User: The target is an AbrB/MazE/SpoVT family DNA-binding domain-containing protein from Actinomycetota.

Target sequence: MKANRAFRLLVAREGRGPAIFAPRDRLDRVEVVEIDSGESVLFWDLPPREARRLANALREDMALMEAADFLDAWRSAQE

Starting nanobody: EVQLVESGGGLVQPGGSLTLSCAASGFSFSTFDMAWYRQAPGKKRELVAGIDIDDSTNYDDSVKGRFTISRDNAKNSVYLQMNSLRAEDTAVYYCARVLLFEGGIIVIVWGQGTLVTVSS

In silico complex, binder last:
């Protein structure tokens, strides 16, 4: 099973409206969740440009790799 | 299976040259940044050189001007040309699949390592 059939990639961006607190460095959340359980298996908080680069890399690997291989590789990156 | 296999390490005299190779498989090589790290005995593993998907390179100050990183997307390979070797360059050298950011590096996969010994 390819990873994009087992996992879903989510990117959450901070809003553009007024912040509740003073903004400084904004971070976007890049998250990989298991489709069957809804469990978050990987996540990063990164500046927007870096979050986009990471999300693109995850999406590419999720299309090419088997689910177990994908998780093994990217779990190491989390640690 | 994502794999990185280094080769080309060995024993070399100070002032000598050596070329390390890293063969990559199991991922879309051309869309990832690559890097070389090294670890000397008793020291932390440290970045030596990185190369991004646009072939832009960066180097640790200690190797700048002596080492050259390059990549060949057709062969799924990354190389480290090491010239003017010094005793301080003795280490296990690791190829790594990475993402290079302005604020840091995410290391995704490590290679097994290849030993470089620079000794008289």
């Amino acid at each position: 099973m390819k990873a994009n059939r087992a996992f879903r990639l989510l990117v959450a961006r901070e809003g553009r409206g007024p912040a509740i607190f003073a903004p400084r460095d904004r971070l976007d959340r890049v998250e990989v969740v298991e489709i069957d359980s809804g469990e978050s298996v990987l996540f990063w908080d990164l500046p927007p440009r870096e979050a986009r680069r990471l999300a693109n890399a995850l999406r590419e690997d999720m299309a090419l790799m088997e689910a177990a291989d994908f998780l093994d590789a990217w779990r190491s990156a989390q640690e | 299976e994502v794999q990185l296999v280094e080769s080309g390490g060995g024993l070399v005299q100070p002032g000598g040259s050596l070329t390390l190779s890293c063969a990559a498989s199991g991922f879309s090589f051309s869309t990832f940044d690559m890097a070389w790290y090294r670890q000397a005995p008793g020291k932390k593993r440290e970045l030596v050189a990185g190369i991004d998907i646009d072939d832009s390179t960066n180097y640790d100050d200690s190797v700048k001007g002596r080492f050259t990183i390059s990549r060949d997307n057709a062969k799924n390979s990354v190389y480290l040309q090491m010239n003017s070797l010094r005793a301080e360059d003795t280490a296990v050298y690791y190829c790594a699949r990475v993402l290079l950011f302005e604020g840091g590096i995410i290391v995704i996969v490590w290679g097994q390592g290849t030993l470089v010994t620079v000794s008289s």

Advisor: All structures and outcomes here are computed predictions, plausible but untested by experiment.

User: Does the L99N/V109I mutant improve binding to the target?

Advisor: No, it is a predicted regression. In the starting parent, L99 in CDR3 rests against target L54, A57 and W74, while V109 only grazes target A73. The mutant has no reliable pose, perhaps because polar asparagine suits that hydrophobic patch poorly.

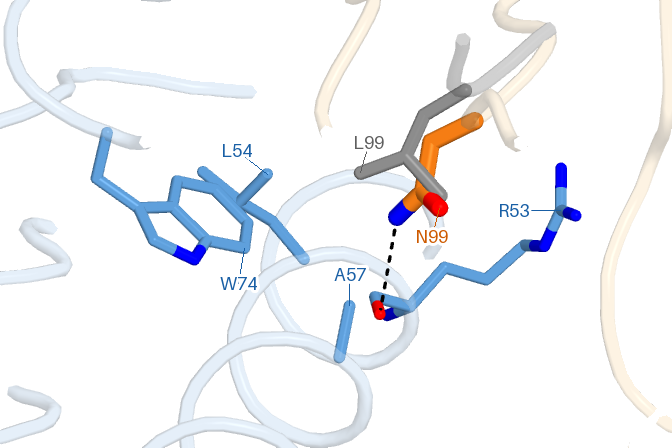
L99N beside target R53, L54, A57 and W74, with the old side chain gray, the new one orange and target residues blue. These views use one predicted model apiece and draw its polar contacts as dashes; the discussion ignores those that don't recur across predictions.

User: Can L100G/F101L/I108L be regarded as beneficial?

Advisor: No, it is predicted to be detrimental. The parent's L100 backbone hydrogen-bonds to target R53, F101 meets target L46 and E50, and I108 meets target W74. The mutant cannot be placed confidently, and none of these CDR3 edits can be blamed alone.

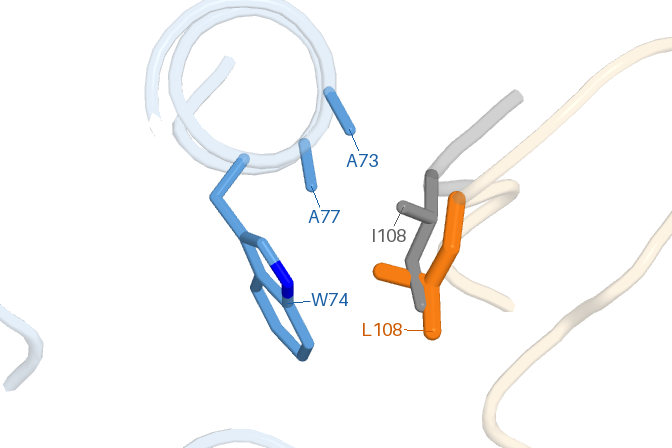
I108L beside target A73, W74 and A77.

User: Should I108A be avoided?

Advisor: No, it greatly boosts predicted binding and becomes the parent. Alanine still touches target W74. Binder S28 and T31 gain backbone hydrogen bonds to target E60 and R53 respectively, and F101 reaches target L54, although L100 loses its bond to target R53 and I106 leaves target A77. The smaller side chain probably lets the loops settle more snugly.

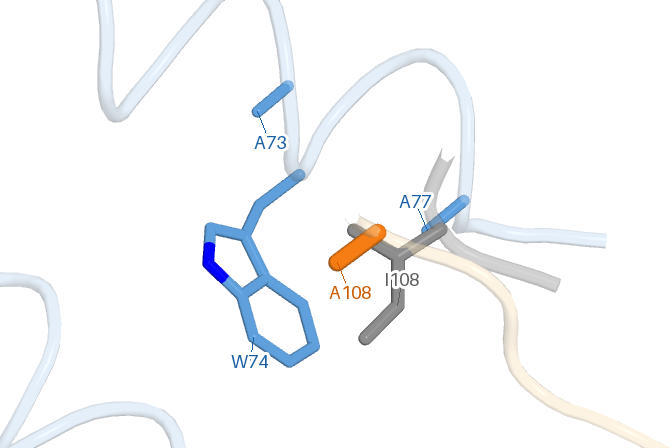
I108A beside target A73, W74 and A77.

User: Is S28D/D33S/R97G an improvement?

Advisor: No, it is a large predicted regression, with no dependable pose. It removes two salt bridges, from D33 in CDR1 to target R53 and from R97 in CDR3 to target D61. It also puts a negative charge where S28 bonds to target E60, which likely causes repulsion.

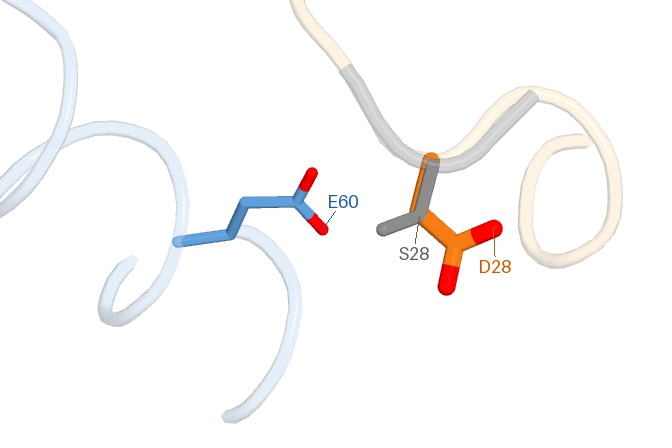
S28D near target E60, with the mutant laid onto the parent's pose.

User: Does F32W/R97H benefit engagement of the target?

Advisor: No, it is modelled as very detrimental, and its placement is uncertain. The parent's F32 in CDR1 lies against target A57, where tryptophan may be too bulky. Histidine, shorter and mostly uncharged, is unlikely to replace arginine's bridge to target D61.

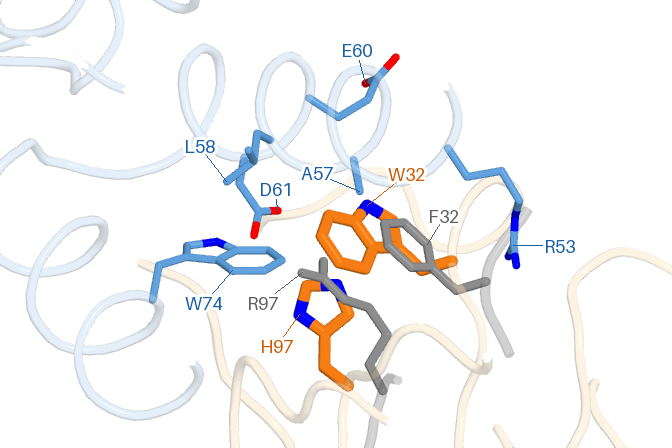
F32W/R97H among target R53, A57, L58, E60, D61 and W74.

User: Should F101N be avoided?

Advisor: Yes, predicted binding drops sharply. The phenylalanine ring spans target L46, E50, R53 and L54, whereas asparagine keeps only E50. As a lone edit, this suggests that the site needs a broad nonpolar side chain to cover the two leucines.

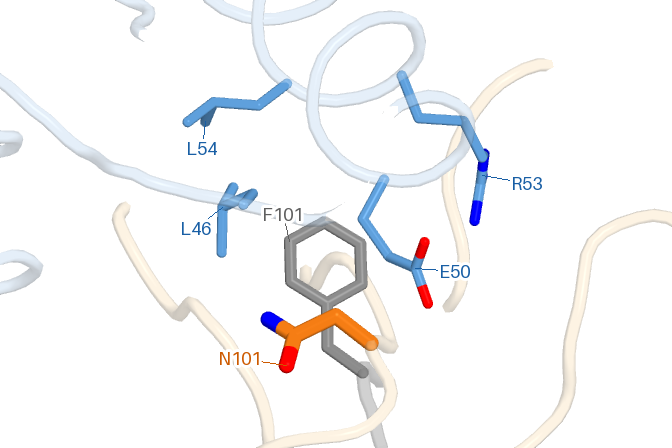
F101N beside target L46, E50, R53 and L54.

User: Does F29I/F32Y/A108G represent an improvement?

Advisor: No, a large regression is predicted. In the parent, F29 has no lasting target contact, F32 touches target A57 and A108 touches target W74. Glycine removes that methyl group, and F29I might reshape CDR1, but without a trustworthy pose the cause stays open.

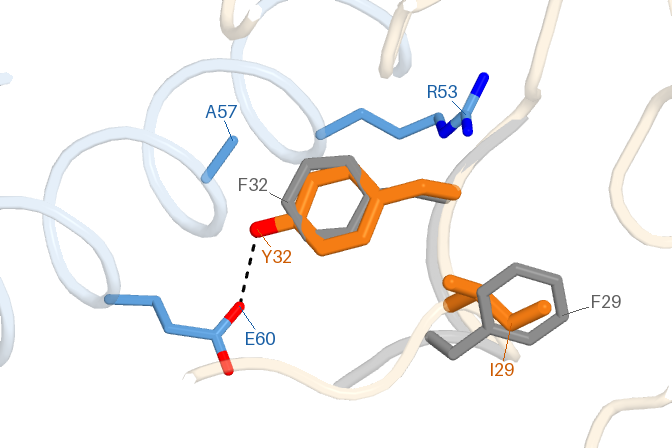
F29I/F32Y near target R53, A57 and E60.

User: Can S28T/D54G/E102S be considered beneficial?

Advisor: Yes, it is predicted to be beneficial, and all three edits carry forward. S102 in CDR3 keeps the backbone hydrogen bond to target E50 and adds another hydrogen bond to it. T28 preserves both bonds to target E60, and binder position 54 in CDR2 has no steady contact either way. Trading a like charge for a hydroxyl near target E50 plausibly helps, though that edit is not isolated.

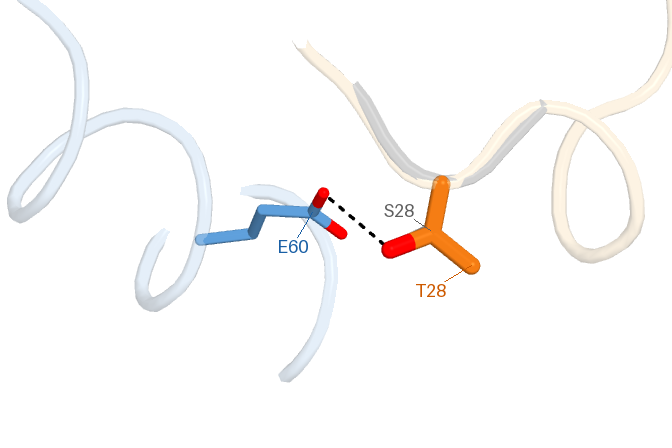
S28T beside target E60.

User: Is R97G/S102D one to avoid?

Advisor: Yes, computed binding falls steeply, and no clear pose emerges. Glycine cannot form the salt bridge to target D61, and aspartate puts an acid where serine bonds to target E50. Either change could hurt against these acidic residues.

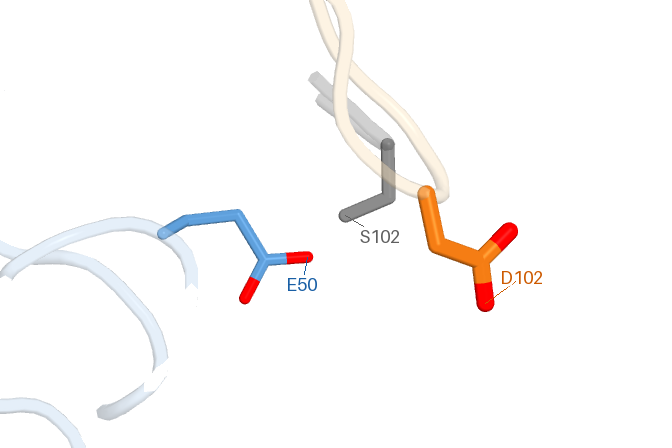
S102D beside target E50.

User: Does T31G/I106L/A108N improve binding?

Advisor: No, it is a large predicted regression. Binder position 31 loses its backbone bond to target R53, and 106 shifts from target L54 and W74 to A77. N108 still meets target W74, but V2 loses target L64 and F101 loses target R53. Such scattered losses suggest that the binder sits differently.

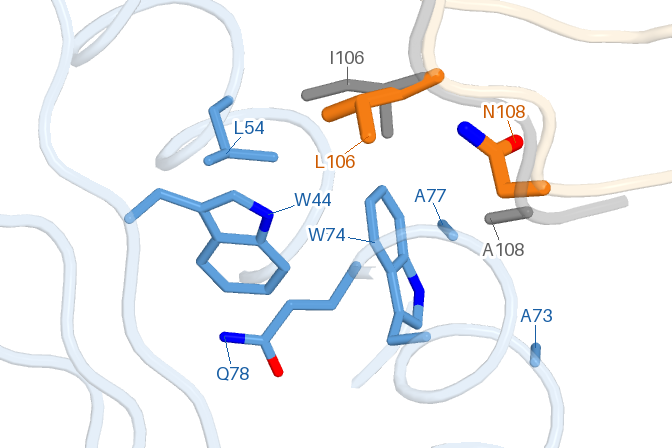
I106L/A108N among target W44, L54, A73, W74, A77 and Q78.

User: Can F27H be regarded as beneficial?

Advisor: No, it is predicted to be highly detrimental. F27 in CDR1 only brushes target E60 and L64, and histidine brushes just L64. Yet T28 loses its backbone bond to target E60, and framework V2 comes away from target L64. The phenylalanine may hold this end of the loop in shape.

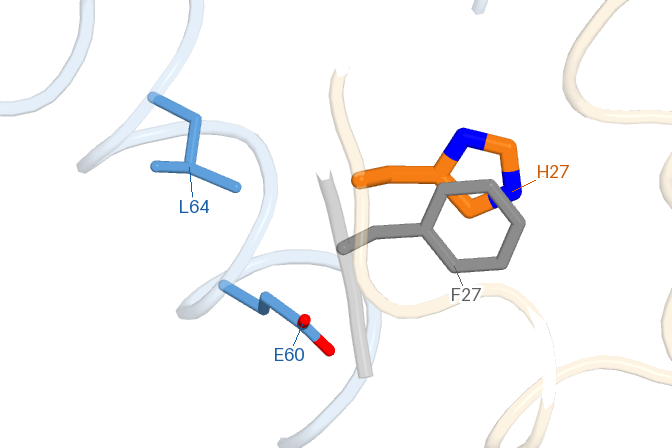
F27H beside target E60 and L64.

User: Should F32Y/A108S be avoided?

Advisor: No, it boosts predicted binding and becomes the parent. Tyrosine keeps the contact with target A57 and adds a hydrogen bond to target E60, while serine stays against target W74. The new bond is a plausible cause, though the edits come together. The poor showing of F29I/F32Y/A108G therefore probably stems from its other edits or its different parent.

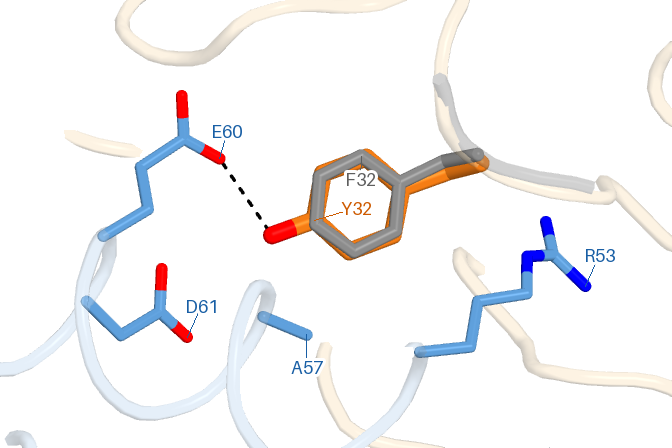
F32Y beside target R53, A57, E60 and D61.

User: Is R97T an improvement?

Advisor: No, it is a large predicted regression, leaving no reliable pose. Short, neutral threonine cannot make arginine's salt bridge to target D61. With nothing else changed, that charge pair looks like an anchor, consistent with the earlier mutants lacking R97.

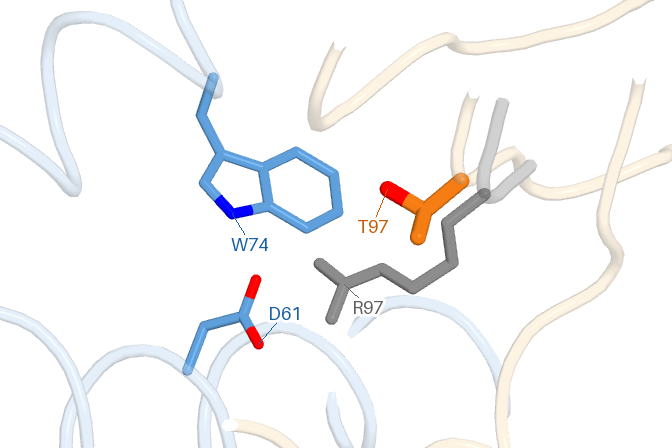
R97T beside target D61 and W74.

User: Does T28K/L99F/S102V benefit engagement?

Advisor: No, it is modelled as strongly detrimental. K28 keeps only the backbone bond of its two to target E60, and V102 loses both bonds to target E50. F99 adds target E50 to its contacts and Y32 leans on target E60, but T31 loses its bond to target R53, and F101 leaves target R53 and L54. The larger ring at 99 may crowd F101.

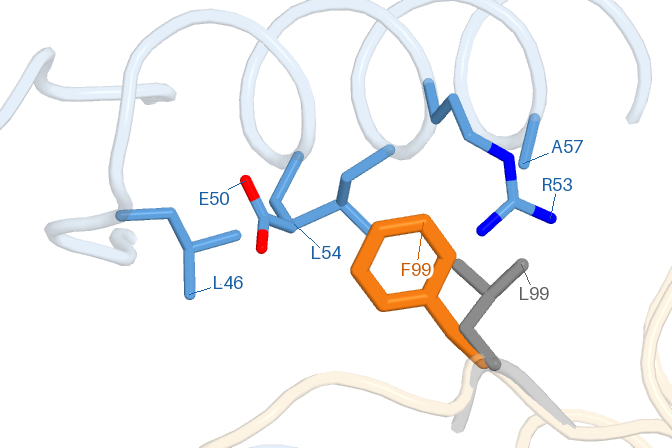
L99F among target L46, E50, R53, L54 and A57.

User: Should G26A be avoided?

Advisor: Not necessarily; it is predicted to be neutral, and the parent keeps glycine. Either residue at this CDR1 position only skims target L64, so an extra methyl group seems to matter little.

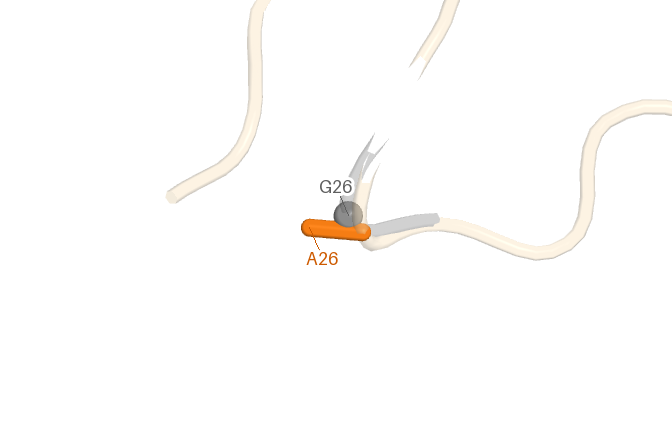
G26A, with no target residue close enough to be drawn.

User: Does G26Y/R97H improve binding?

Advisor: No, a large regression is predicted, with an uncertain pose. Tyrosine adds bulk near target L64, and histidine replaces the arginine paired with target D61. Given R97T, losing arginine could suffice, so the tyrosine's own effect is unknown.

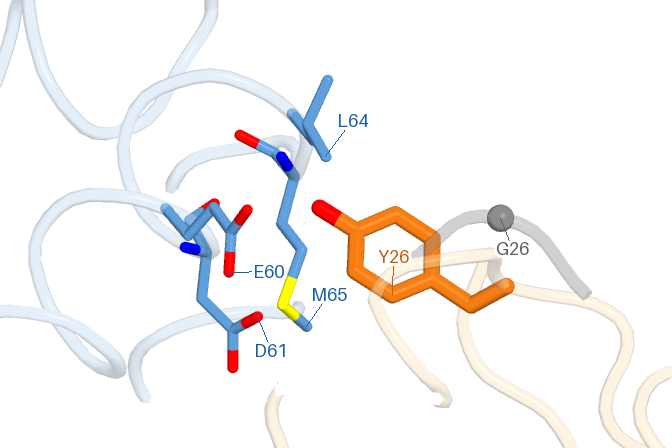
G26Y near target E60, D61, L64 and M65.

User: Can I53V/S108F/V109E be considered beneficial?

Advisor: No, it is predicted to be very detrimental. The parent's I53 in CDR2 grazes target R53, S108 rests on target W74, and V109 has no stable contact. The mutant cannot be placed reliably, but the gain from I108A suggests that phenylalanine is too large there.

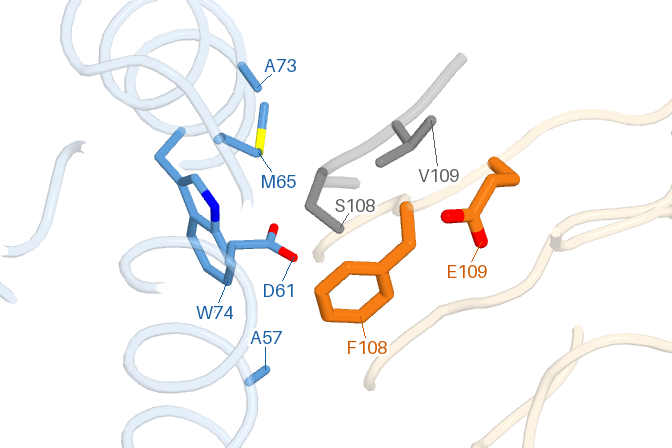
S108F/V109E among target A57, D61, M65, A73 and W74.

User: Should F27M/I53L/S102R be avoided?

Advisor: Yes, expected binding drops sharply. R102 retains only the backbone bond to target E50, and M27 loses a light touch on target L64. Binder L53 and Y32 gain packing against target R53 and E60 respectively, so the contacts explain the drop only partly. Losing the serine hydroxyl or the F27 ring may outweigh those gains.

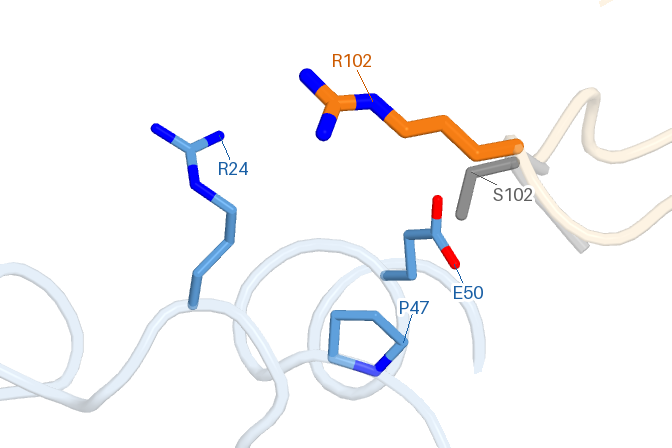
S102R near target R24, P47 and E50.

User: Does Y32K/V107I/S108F represent an improvement?

Advisor: No, it is a large predicted regression, without a dependable pose. Lysine removes the ring that lies on target A57 and the hydroxyl that can bond to target E60, while phenylalanine may again crowd target W74. The parent's V107 only brushes target A73 and A77, and its role is unclear.

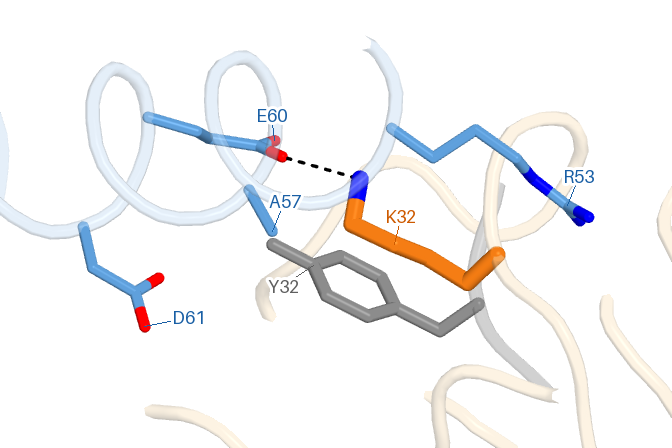
Y32K beside target R53, A57, E60 and D61.

User: Which design is best overall, and what does this target want from a binder?

Advisor: The best carries S28T/F32Y/D54G/E102S/I108S. It is predicted to bind far better than the start, with a confidently modelled interface.

Final sequence: EVQLVESGGGLVQPGGSLTLSCAASGFTFSTYDMAWYRQAPGKKRELVAGIDIGDSTNYDDSVKGRFTISRDNAKNSVYLQMNSLRAEDTAVYYCARVLLFSGGIIVSVWGQGTLVTVSS

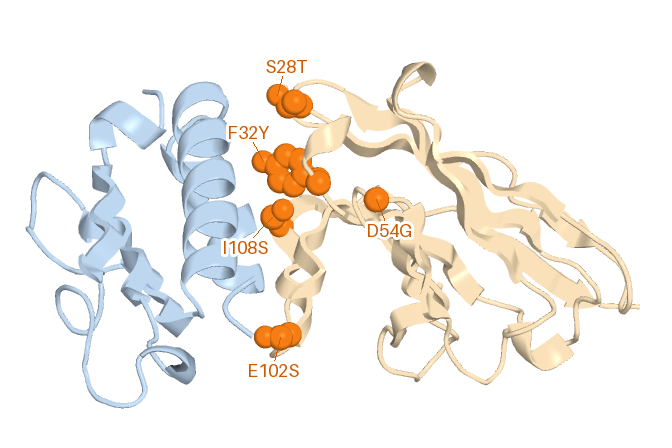
The final complex, with the target pale blue, the binder pale orange and side chains that differ from the start as orange spheres.

The predictions favor a binder that matches the charged residues on the target's helical surface. Binder R97 pairs with target D61, and binder D33 with target R53. Hydroxyl side chains suit the glutamates, with T28 and Y32 bonding to target E60 and S102 to target E50, while T31 adds a backbone bond to target R53.

They also favor nonpolar cover from CDR3: aromatic F101 over target L46 and L54, L99 on target L54, and I106 on target W74. Binder position 108 does best with a small side chain, alanine or serine, against that tryptophan. At the edge, V2 covers target L64 and M65, and F27 is worth keeping despite its light contact.

The clearest predicted penalties come from replacing binder R97, F101 or F27. Mutants with several edits also argue, less directly, against bulk at binder position 108 and against acidic side chains facing target E50 or E60.